A histidine, set in a short loop between two strands, marks the site addressed here on an FMN-binding domain protein from Methylovorus. A leucine and a phenylalanine flank that loop, while a second loop and helices bearing charged side chains complete the surface. The binder is a 72-residue minibinder. All structures and outcomes come from a prediction model, not from laboratory measurement.

Target sequence: MSSNRLPLALFGVCLVASQSSYAEVFFTAETVQKALYPHASRFEAKNLSLTPEQIKKIEDSSPTSTPIPTHLFEVFEGDRHVGYLVIDKVLGRHEFITYAVALNLAGEVQGIEVMEYLESYGQQIRNEKWRAQFTGKKKTDAIKLNGDIQNIAGATLSCKHITEGIRRMLMLYDVAIRKT

Starting binder: MKLTPEEMRAEYRRQREEFERLAAESPRITESAAMYHAWLSRKFERGLVDDDEEEIREALAYRRELLRQLRQ

Backbone model:
């Protein structure tokens, strides 16, 4: 028997993968676009090409270690460019959290949404009041758990890692998205 | 038991070597495990372990158990 078809490691993978049975998908890219930008008429995909200097600035801004997202959407109402939408992924306790950040043209957070949550606990970060704490944040804000962002008991790692991810997205805006 | 930051760095290096050896030998490493490894490695490489000390202790304990399961 090939070791790749029915290996003993399948049981180890099942132990790690058993957490996926609690996963929920709350938004697709399409539905999150409408949730964050209900008046937008068009979303244009944009790919970023980051220099090593830009990567270093982004990586230094936050402990977040997932790949830096280089796909984003420019958001339009008719022909008017009104903002950006970035979909990012951070580690919760042991599994991914997929979330979206709406940024206006000035690089201020307009809202966030949790799109996919793969663990049984910590989903309280979906709470509207908790998410609203990010509205209006910009790169010059601290954006730190138990500083300007209040924690949710029982969801500390998820709160922390989303908060760190948003800090990274604001630096991404500043060094790579912002039009000078 | 509470590891000092220096002990955490030593444990991290041991675990990094083990993870990389197992990953080179087997396709069993899940995307979540690889992301967890990358996240932890980045904390140590950037010198951020002191900022997140308790979280890092929990992370090292979790990865130790993950490595034990993968060796079986």
């Amino acid at each position: 028997m090939s070791s790749n078809r029915l290996p003993l490691a399948l049981f180890g993978v099942c132990l790690v993968a058993s957490q996926s049975s609690y996963a929920e998908v709350f938004f697709t890219a399409e539905t999150v676009q409408k949730a964050l930008y209900p008046h937008a008429s068009r979303f244009e995909a944009k790919n970023l090409s980051l220099t090593p200097e830009q990567i270093k600035k982004i990586e230094d801004s936050s402990p977040t270690s997932t790949p830096i997202p280089t796909h984003l959407f420019e958001v339009f109402e008719g022909d008017r460019h009104v903002g950006y939408l970035v979909i990012d992924k951070v580690l919760g306790r042991h599994e991914f959290i997929t979330y979206a950040v709406a940024l206006n043209l000035a690089g201020e957070v307009q809202g966030i949404e949790v799109m996919e949550y793969l663990e049984s606990y910590g989903q309280q970060i979906r709470n509207e009041k908790w998410r609203a704490q990010f509205t209006g944040k910009k790169k010059t804000d601290a954006i730190k758990l138990n500083g300007d962002i209040q924690n949710i008991a029982g969801a500390t790692l998820s709160c922390k890692h989303i908060t760190e991810g948003i800090r990274r997205m604001l630096m991404l805006y500043d060094v790579a998205i912002r039009k000078t | 038991m509470k590891l000092t930051p220096e002990e955490m760095r030593a444990e991290y290096r041991r675990q990094r070597e083990e993870f990389e050896r197992l990953a080179a030998e087997s396709p069993r490493i899940t995307e979540s495990a690889a992301m967890y490894h990358a996240w932890l490695s980045r904390k140590f490489e950037r010198g951020l372990v002191d900022d997140d000390e308790e979280e890092i202790r929990e992370a090292l304990a979790y990865r130790r158990e993950l490595l034990r399961q993968l060796r079986q």

The binder initially meets the target mainly through its second helix, with support from the following loop and third helix. Each round mutates the baseline, the best design up to that point.

Round 1 introduces Ser32→Pro and Asp52→Phe, and predicted binding is weaker than in the baseline. Ser32 originally hydrogen-bonds to target Glu95, and Asp52 pairs with target Lys160. The variant has no reliable placement on the target. Proline may distort the second helix, and phenylalanine cannot form the salt bridge, but these effects are not separated.

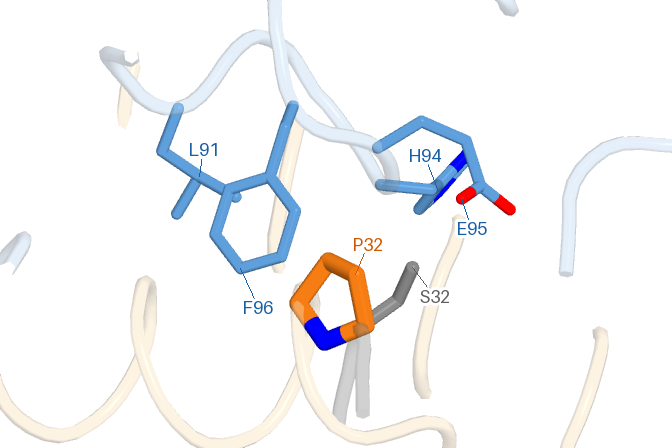
Ser32→Pro near target Leu91, His94, Glu95 and Phe96, with the old side chain gray, the new one orange and target residues blue. Here and below, any dashes link polar atoms that lie close in one sampled model; the text follows the consensus of the predictions, so the two can differ.

Given Glu17→Ala and Trp39→Tyr in round 2, the binder is predicted to bind better. Position 17, in the first helix, makes no consistent contact in either form. Tyr39 keeps the tryptophan's packing against target Ser65 and Leu91, adds Thr66 and gives up a backbone hydrogen bond to Ser65. The binder shifts, and its Arg46 gains hydrogen bonds to target Thr64 and Ser65. The smaller ring may let the helix settle against this loop. Both mutations enter the baseline.

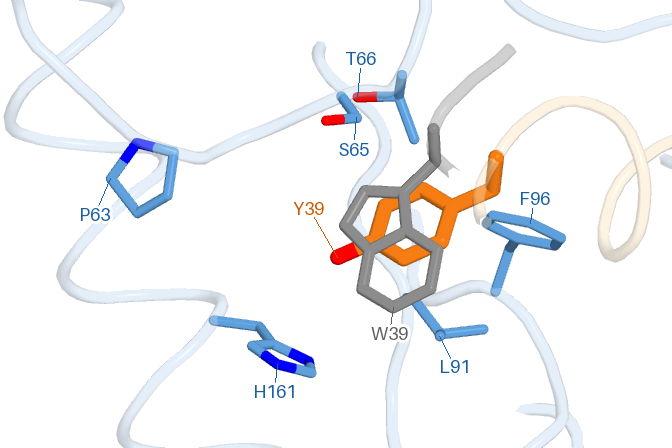
Trp39→Tyr with target Pro63, Ser65, Thr66 and Leu91.

For Ser32→Ala, Tyr36→Trp and Glu55→Tyr in round 3, the prediction is a large improvement. Ala32 trades the hydrogen bond to target Glu95 for packing on Phe96. Trp36 retains target Leu91, exchanges His94 for His161 and hydrogen-bonds to the Arg93 backbone. In the third helix, Tyr55 still touches target Leu157 and hydrogen-bonds to His161, but packs against Lys160 where glutamate formed a salt bridge. The binder shifts again, bringing its Glu31 back onto target Phe96. Aromatic rings plausibly suit this partly nonpolar surface because they cover it while still offering hydrogen bonds. All three mutations are carried forward, with their individual contributions unresolved.

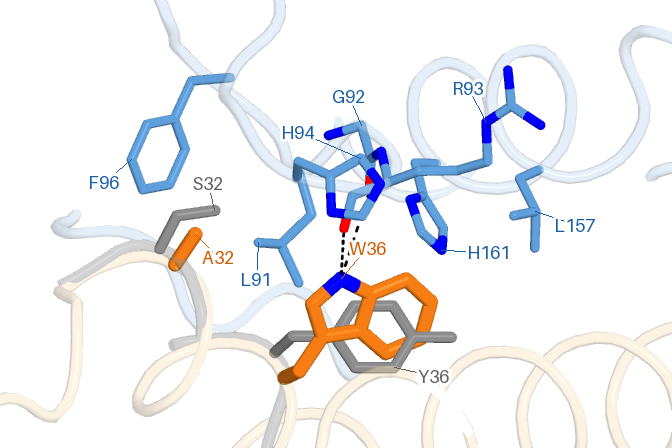
Tyr36→Trp and Ser32→Ala, superposed, with target Leu91, Arg93, Phe96 and His161.

In the Lys43→Ala and Tyr62→Arg variant of round 4, predicted binding is much weaker. Lys43, in the second helix, packs on target Pro63 and pairs with Glu164, whereas alanine only grazes Pro63. Tyr62, in the third helix, packs against and hydrogen-bonds to the target's Arg93–His94 segment. Arginine loses those hydrogen bonds and puts a positive charge beside Arg93. Either change could account for the decline.

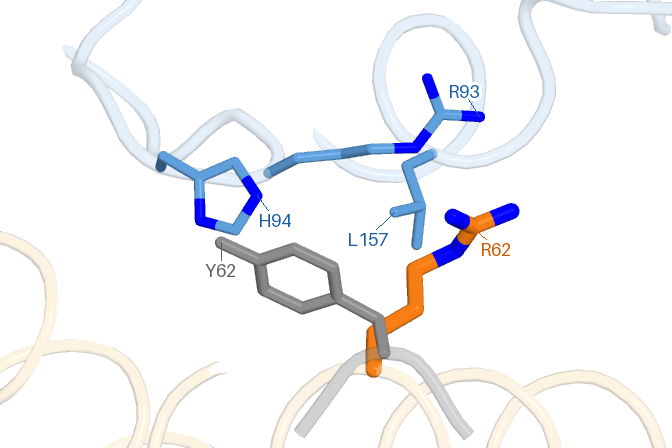
Tyr62→Arg with target Arg93, His94 and Leu157.

With Glu31→Asn and Met35→Ala in round 5, the binder is expected to bind far worse. Both original residues lie against target Phe96, and Met35 also reaches Leu91 and forms a backbone hydrogen bond with Ser65. The model cannot place the variant with confidence. Shortening both side chains together may leave too little cover for Phe96.

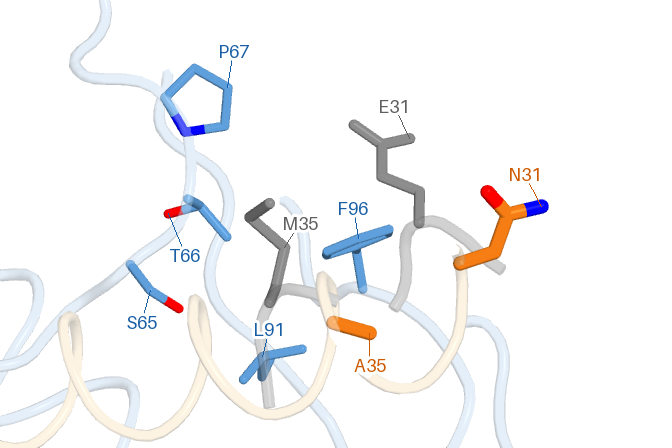
Met35→Ala and Glu31→Asn, superposed, near target Ser65, Leu91 and Phe96.

Round 6 combines Arg42→Gln and Asp51→Ala, and modelled binding deteriorates sharply. Gln42, in the second helix, preserves a hydrogen bond to the target's Thr64 backbone, but loses arginine's salt bridge with Glu59 and its packing on Pro63 and Ser65. In the binder's loop, Ala51 loses the pairing with target Lys144. Binder Tyr39 and Lys43 also leave target Pro63, suggesting that this whole edge loosens.

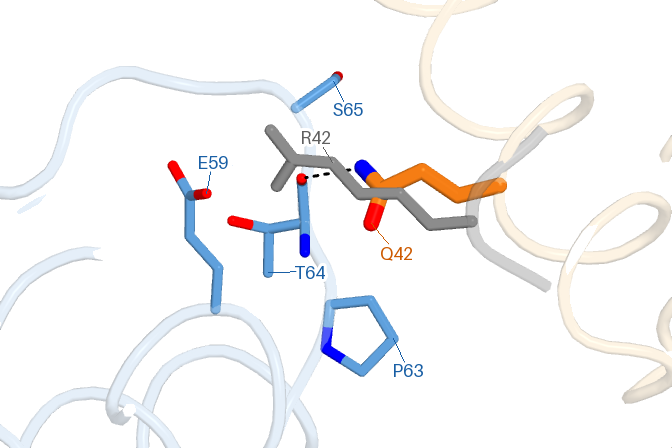
Arg42→Gln with target Glu59, Pro63, Thr64 and Ser65.

In the Ala38→Lys and Glu58→Asp variant of round 7, predicted binding is about as strong as in the baseline. Lys38 packs on target Ser65, which alanine scarcely reaches, while binder Arg42 loses that same contact. Asp58 withdraws from a marginal contact with target Thr156. These small peripheral changes may offset one another, and the baseline stands.

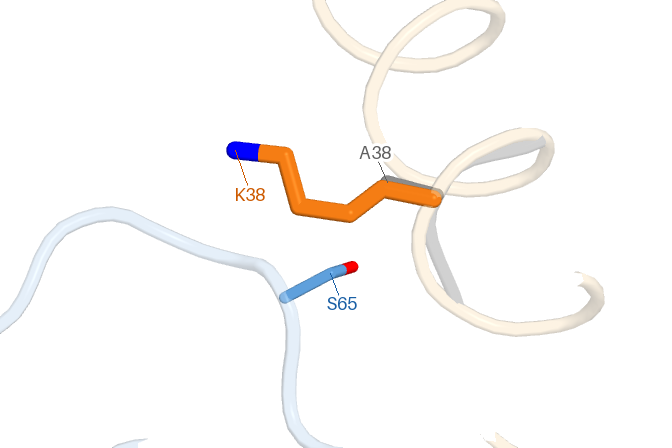
Ala38→Lys beside target Ser65.

If the binder receives Arg46→Lys, Asp51→Gln and Tyr55→Asp, as in round 8, it is predicted to bind much worse. In the baseline, Arg46 pairs with target Asp60, Asp51 pairs with Lys144, and Tyr55 covers Leu157 and Lys160. No dependable arrangement emerges for the variant. Replacing the ring with a short carboxylate beside a leucine is a plausible cost, although the other mutations may contribute.

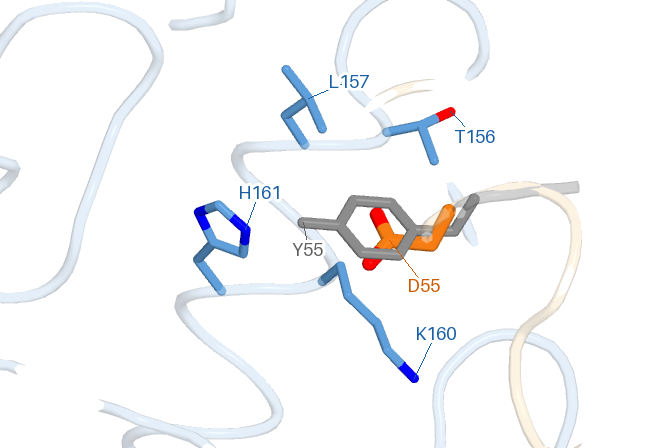
Tyr55→Asp, superposed, near target Leu157, Lys160 and His161.

For Arg46→Asn and Glu58→Tyr in round 9, computed binding falls steeply. Asparagine cannot reproduce the salt bridge to target Asp60, and tyrosine adds bulk where glutamate only brushes target Thr156. The variant's position is too uncertain to show whether either matters.

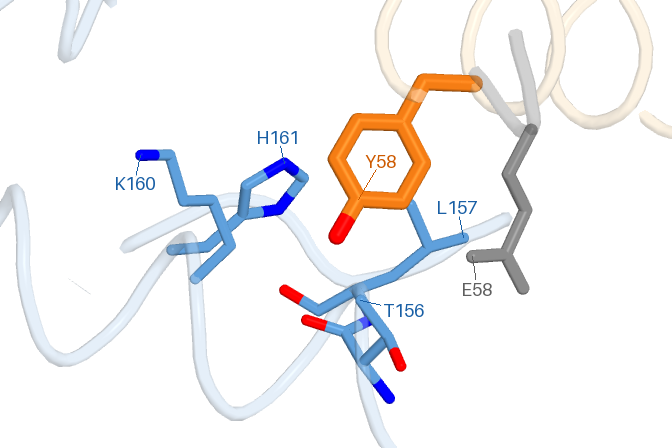
Glu58→Tyr, superposed, near target Thr156, Leu157 and Lys160.

Round 10 introduces Ala38→Gly and Glu58→Ala, and predicted binding is far weaker than in the baseline. The original residues make only faint contact with target Ser65 and Thr156, respectively, so lost contacts do not explain why the variant has no clear placement. Glycine may destabilize the second helix.

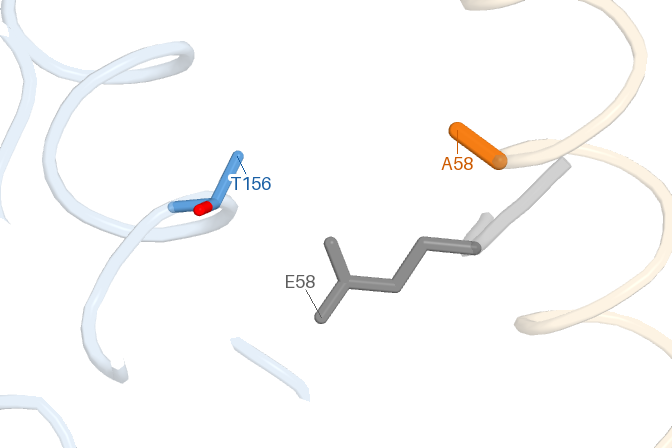
Glu58→Ala, superposed, near target Thr156.

Given Met35→Ile and Tyr55→Phe in round 11, the binder is expected to bind much worse. The complex is not predicted reliably, although both substitutions look conservative. Isoleucine branches close to the backbone and may fit poorly where methionine lies among target Ser65, Leu91 and Phe96. Phenylalanine lacks the hydroxyl with which Tyr55 can hydrogen-bond to target His161.

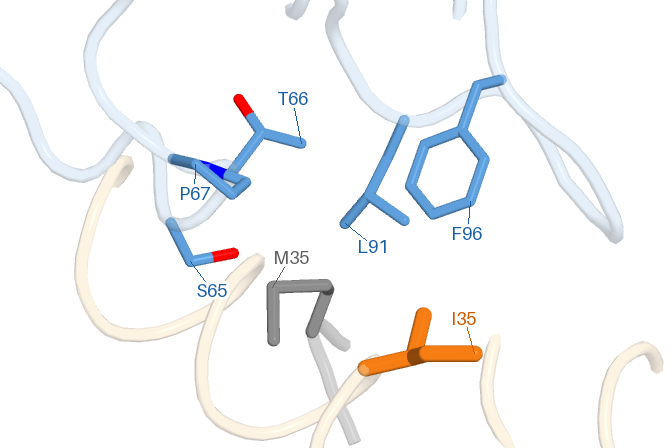
Met35→Ile, superposed, near target Ser65, Leu91 and Phe96.

With Ala32→Phe and Asp51→Phe in round 12, modelled binding deteriorates. Phe32 extends beyond target Phe96 to Leu91, Arg93, His94 and Glu95. However, binder Glu31 leaves target Phe96, and binder Trp36 loses its hydrogen bond to the Arg93 backbone. Phe51 also gives up the salt bridge with target Lys144. The ring at position 32 appears to gain its contacts at its neighbors' expense.

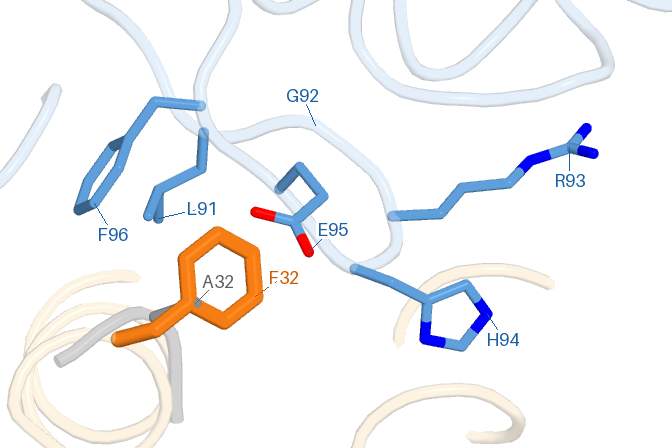
Ala32→Phe against the target segment from Leu91 to Phe96.

In the Ala32→Ile and Met35→Ser variant of round 13, predicted binding is much weaker. Both positions pack on target Phe96 in the baseline, and the variant cannot be positioned with any certainty. Isoleucine may crowd the site, while serine brings a polar group to a nonpolar surface and favors a helix less.

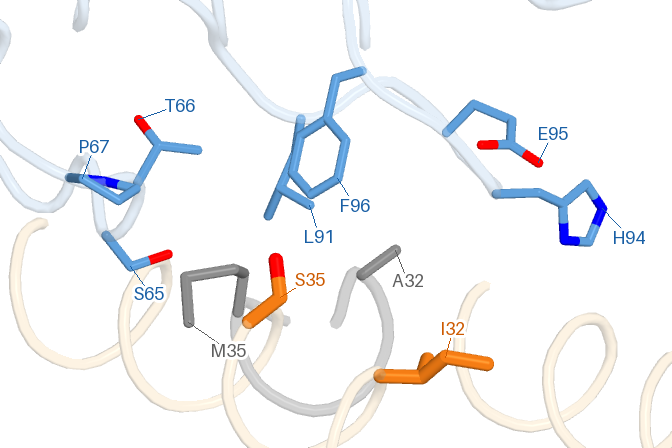
Met35→Ser and Ala32→Ile, superposed, near target Leu91, His94 and Phe96.

If the binder is given Met35→Ala and Gln69→Glu, as in round 14, it is predicted to bind better. Ala35 loses target Leu91 but keeps the Phe96 packing and the backbone hydrogen bond with Ser65. Position 69, in the third helix, only skims target His94 in either form, while binder Glu58 now packs on target Thr156. These contacts do not clearly explain the gain. Methionine is evidently dispensable here, which suggests that the round 5 result involves Glu31→Asn, alone or in combination. Both mutations join the baseline.

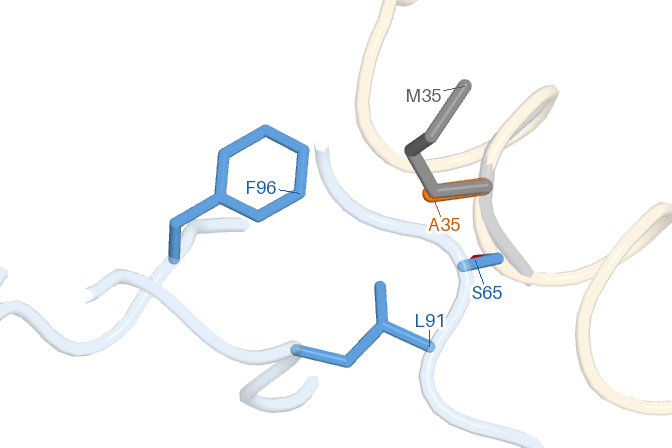
Met35→Ala, superposed, with target Ser65, Leu91 and Phe96.

For Arg46→Gln and Leu48→Glu in round 15, the prediction is a large loss of binding. Gln46 reduces the salt bridge with target Asp60 to a glancing contact. In the binder's loop, Glu48 barely reaches target Pro63, on which leucine packs. A carboxylate is probably a poor partner for that nonpolar ring, and a regained salt bridge between binder Asp51 and target Lys144 does not compensate.

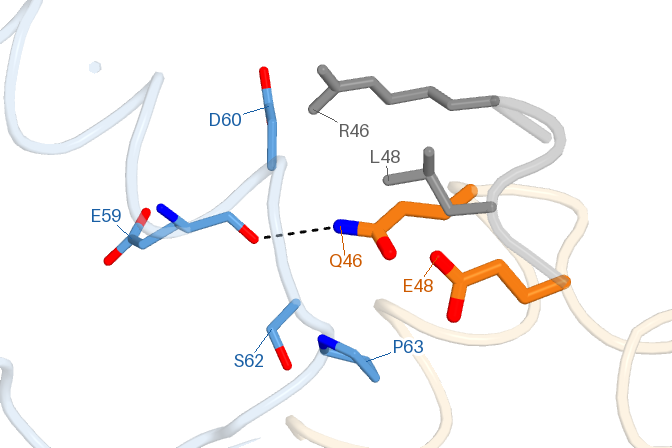
Arg46→Gln and Leu48→Glu with target Glu59, Asp60 and Pro63.

Round 16 applies Lys43→Ala and Tyr62→Arg to the updated baseline, and predicted binding is again much weaker. Ala43 loses both target Pro63 and Glu164. Arg62 still packs on target Arg93 and Leu157, but forfeits tyrosine's hydrogen bonds and sets like charges together. A new salt bridge from binder Glu65 to target Arg93 does not offset these changes.

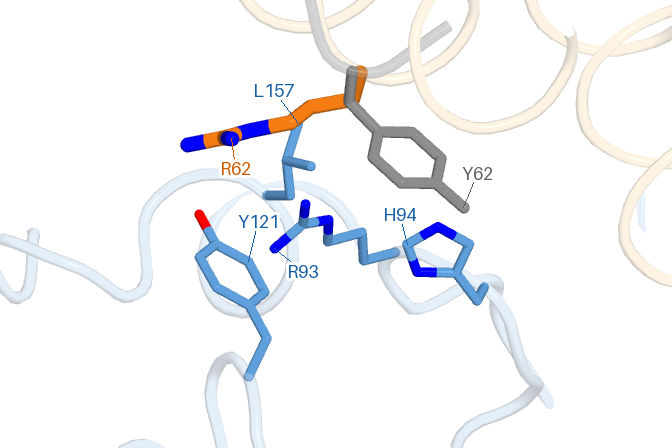
Tyr62→Arg with target Arg93, His94, Tyr121 and Leu157.

With Arg46→Gln and Ile56→Leu in round 17, the binder is expected to bind about as well as before. Gln46 loses target Asp60, position 56 stays out of steady contact, and binder Glu69 gains a hydrogen bond to target His94. The Asp60 salt bridge therefore appears dispensable, making Leu48→Glu the likelier cause of the round 15 decline. The baseline is unchanged.

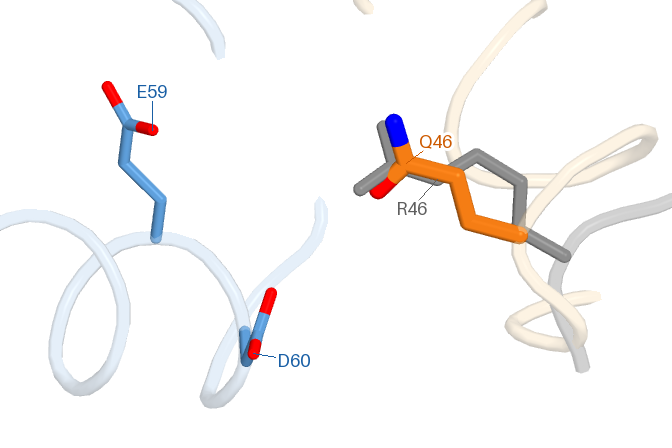
Arg46→Gln near target Glu59 and Asp60.

For Ala35→Ile, Glu58→Leu and Ala59→Val in round 18, computed binding deteriorates greatly. The original residues touch target Phe96, Thr156 and, faintly, Leu157, respectively, and the variant yields no trustworthy complex. Branched side chains may crowd these positions or weaken the helices. Isoleucine at position 35 also accompanies the loss in round 11, but is never tested alone.

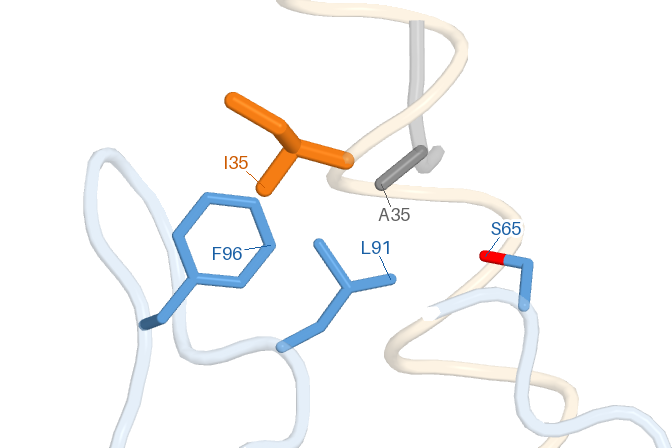
Ala35→Ile, superposed, near target Ser65, Leu91 and Phe96.

The best design overall comes from round 14 and carries Glu17→Ala, Ser32→Ala, Met35→Ala, Tyr36→Trp, Trp39→Tyr, Glu55→Tyr and Gln69→Glu. Its interface is modelled with confidence, and its predicted binding is far better than that of the starting design.

Final binder: MKLTPEEMRAEYRRQRAEFERLAAESPRITEAAAAWHAYLSRKFERGLVDDDEEYIREALAYRRELLRELRQ

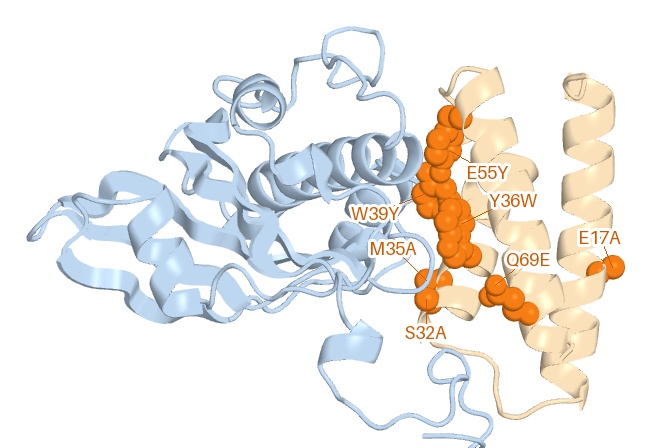
The final complex, with the target pale blue, the binder pale orange and side chains that differ from the start as orange spheres.

Against this target, the predictions favor aromatic side chains that can also hydrogen-bond. Binder Trp36 spans target Leu91, Leu157 and His161 and bonds to the Arg93 backbone. Binder Tyr39 lies on Pro63 and bonds to Glu164, Tyr55 covers Leu157 and bonds to His161, and Tyr62 holds the target's Arg93–His94 loop. Beside target Phe96, the favored arrangement is alanine at binder positions 32 and 35, with Glu31 retained. At the other edge, binder Leu48 supplies nonpolar contact with target Pro63, while Arg42 and Lys43 pair with target Glu59 and Glu164. The salt bridge from binder Arg46 appears optional.

The predictions disfavor bulky or branched replacements at binder positions 32 and 35, proline or glycine in the second helix, positive charge at position 62 and negative charge at position 48. Because every round changes several residues together, each of these preferences remains an inference.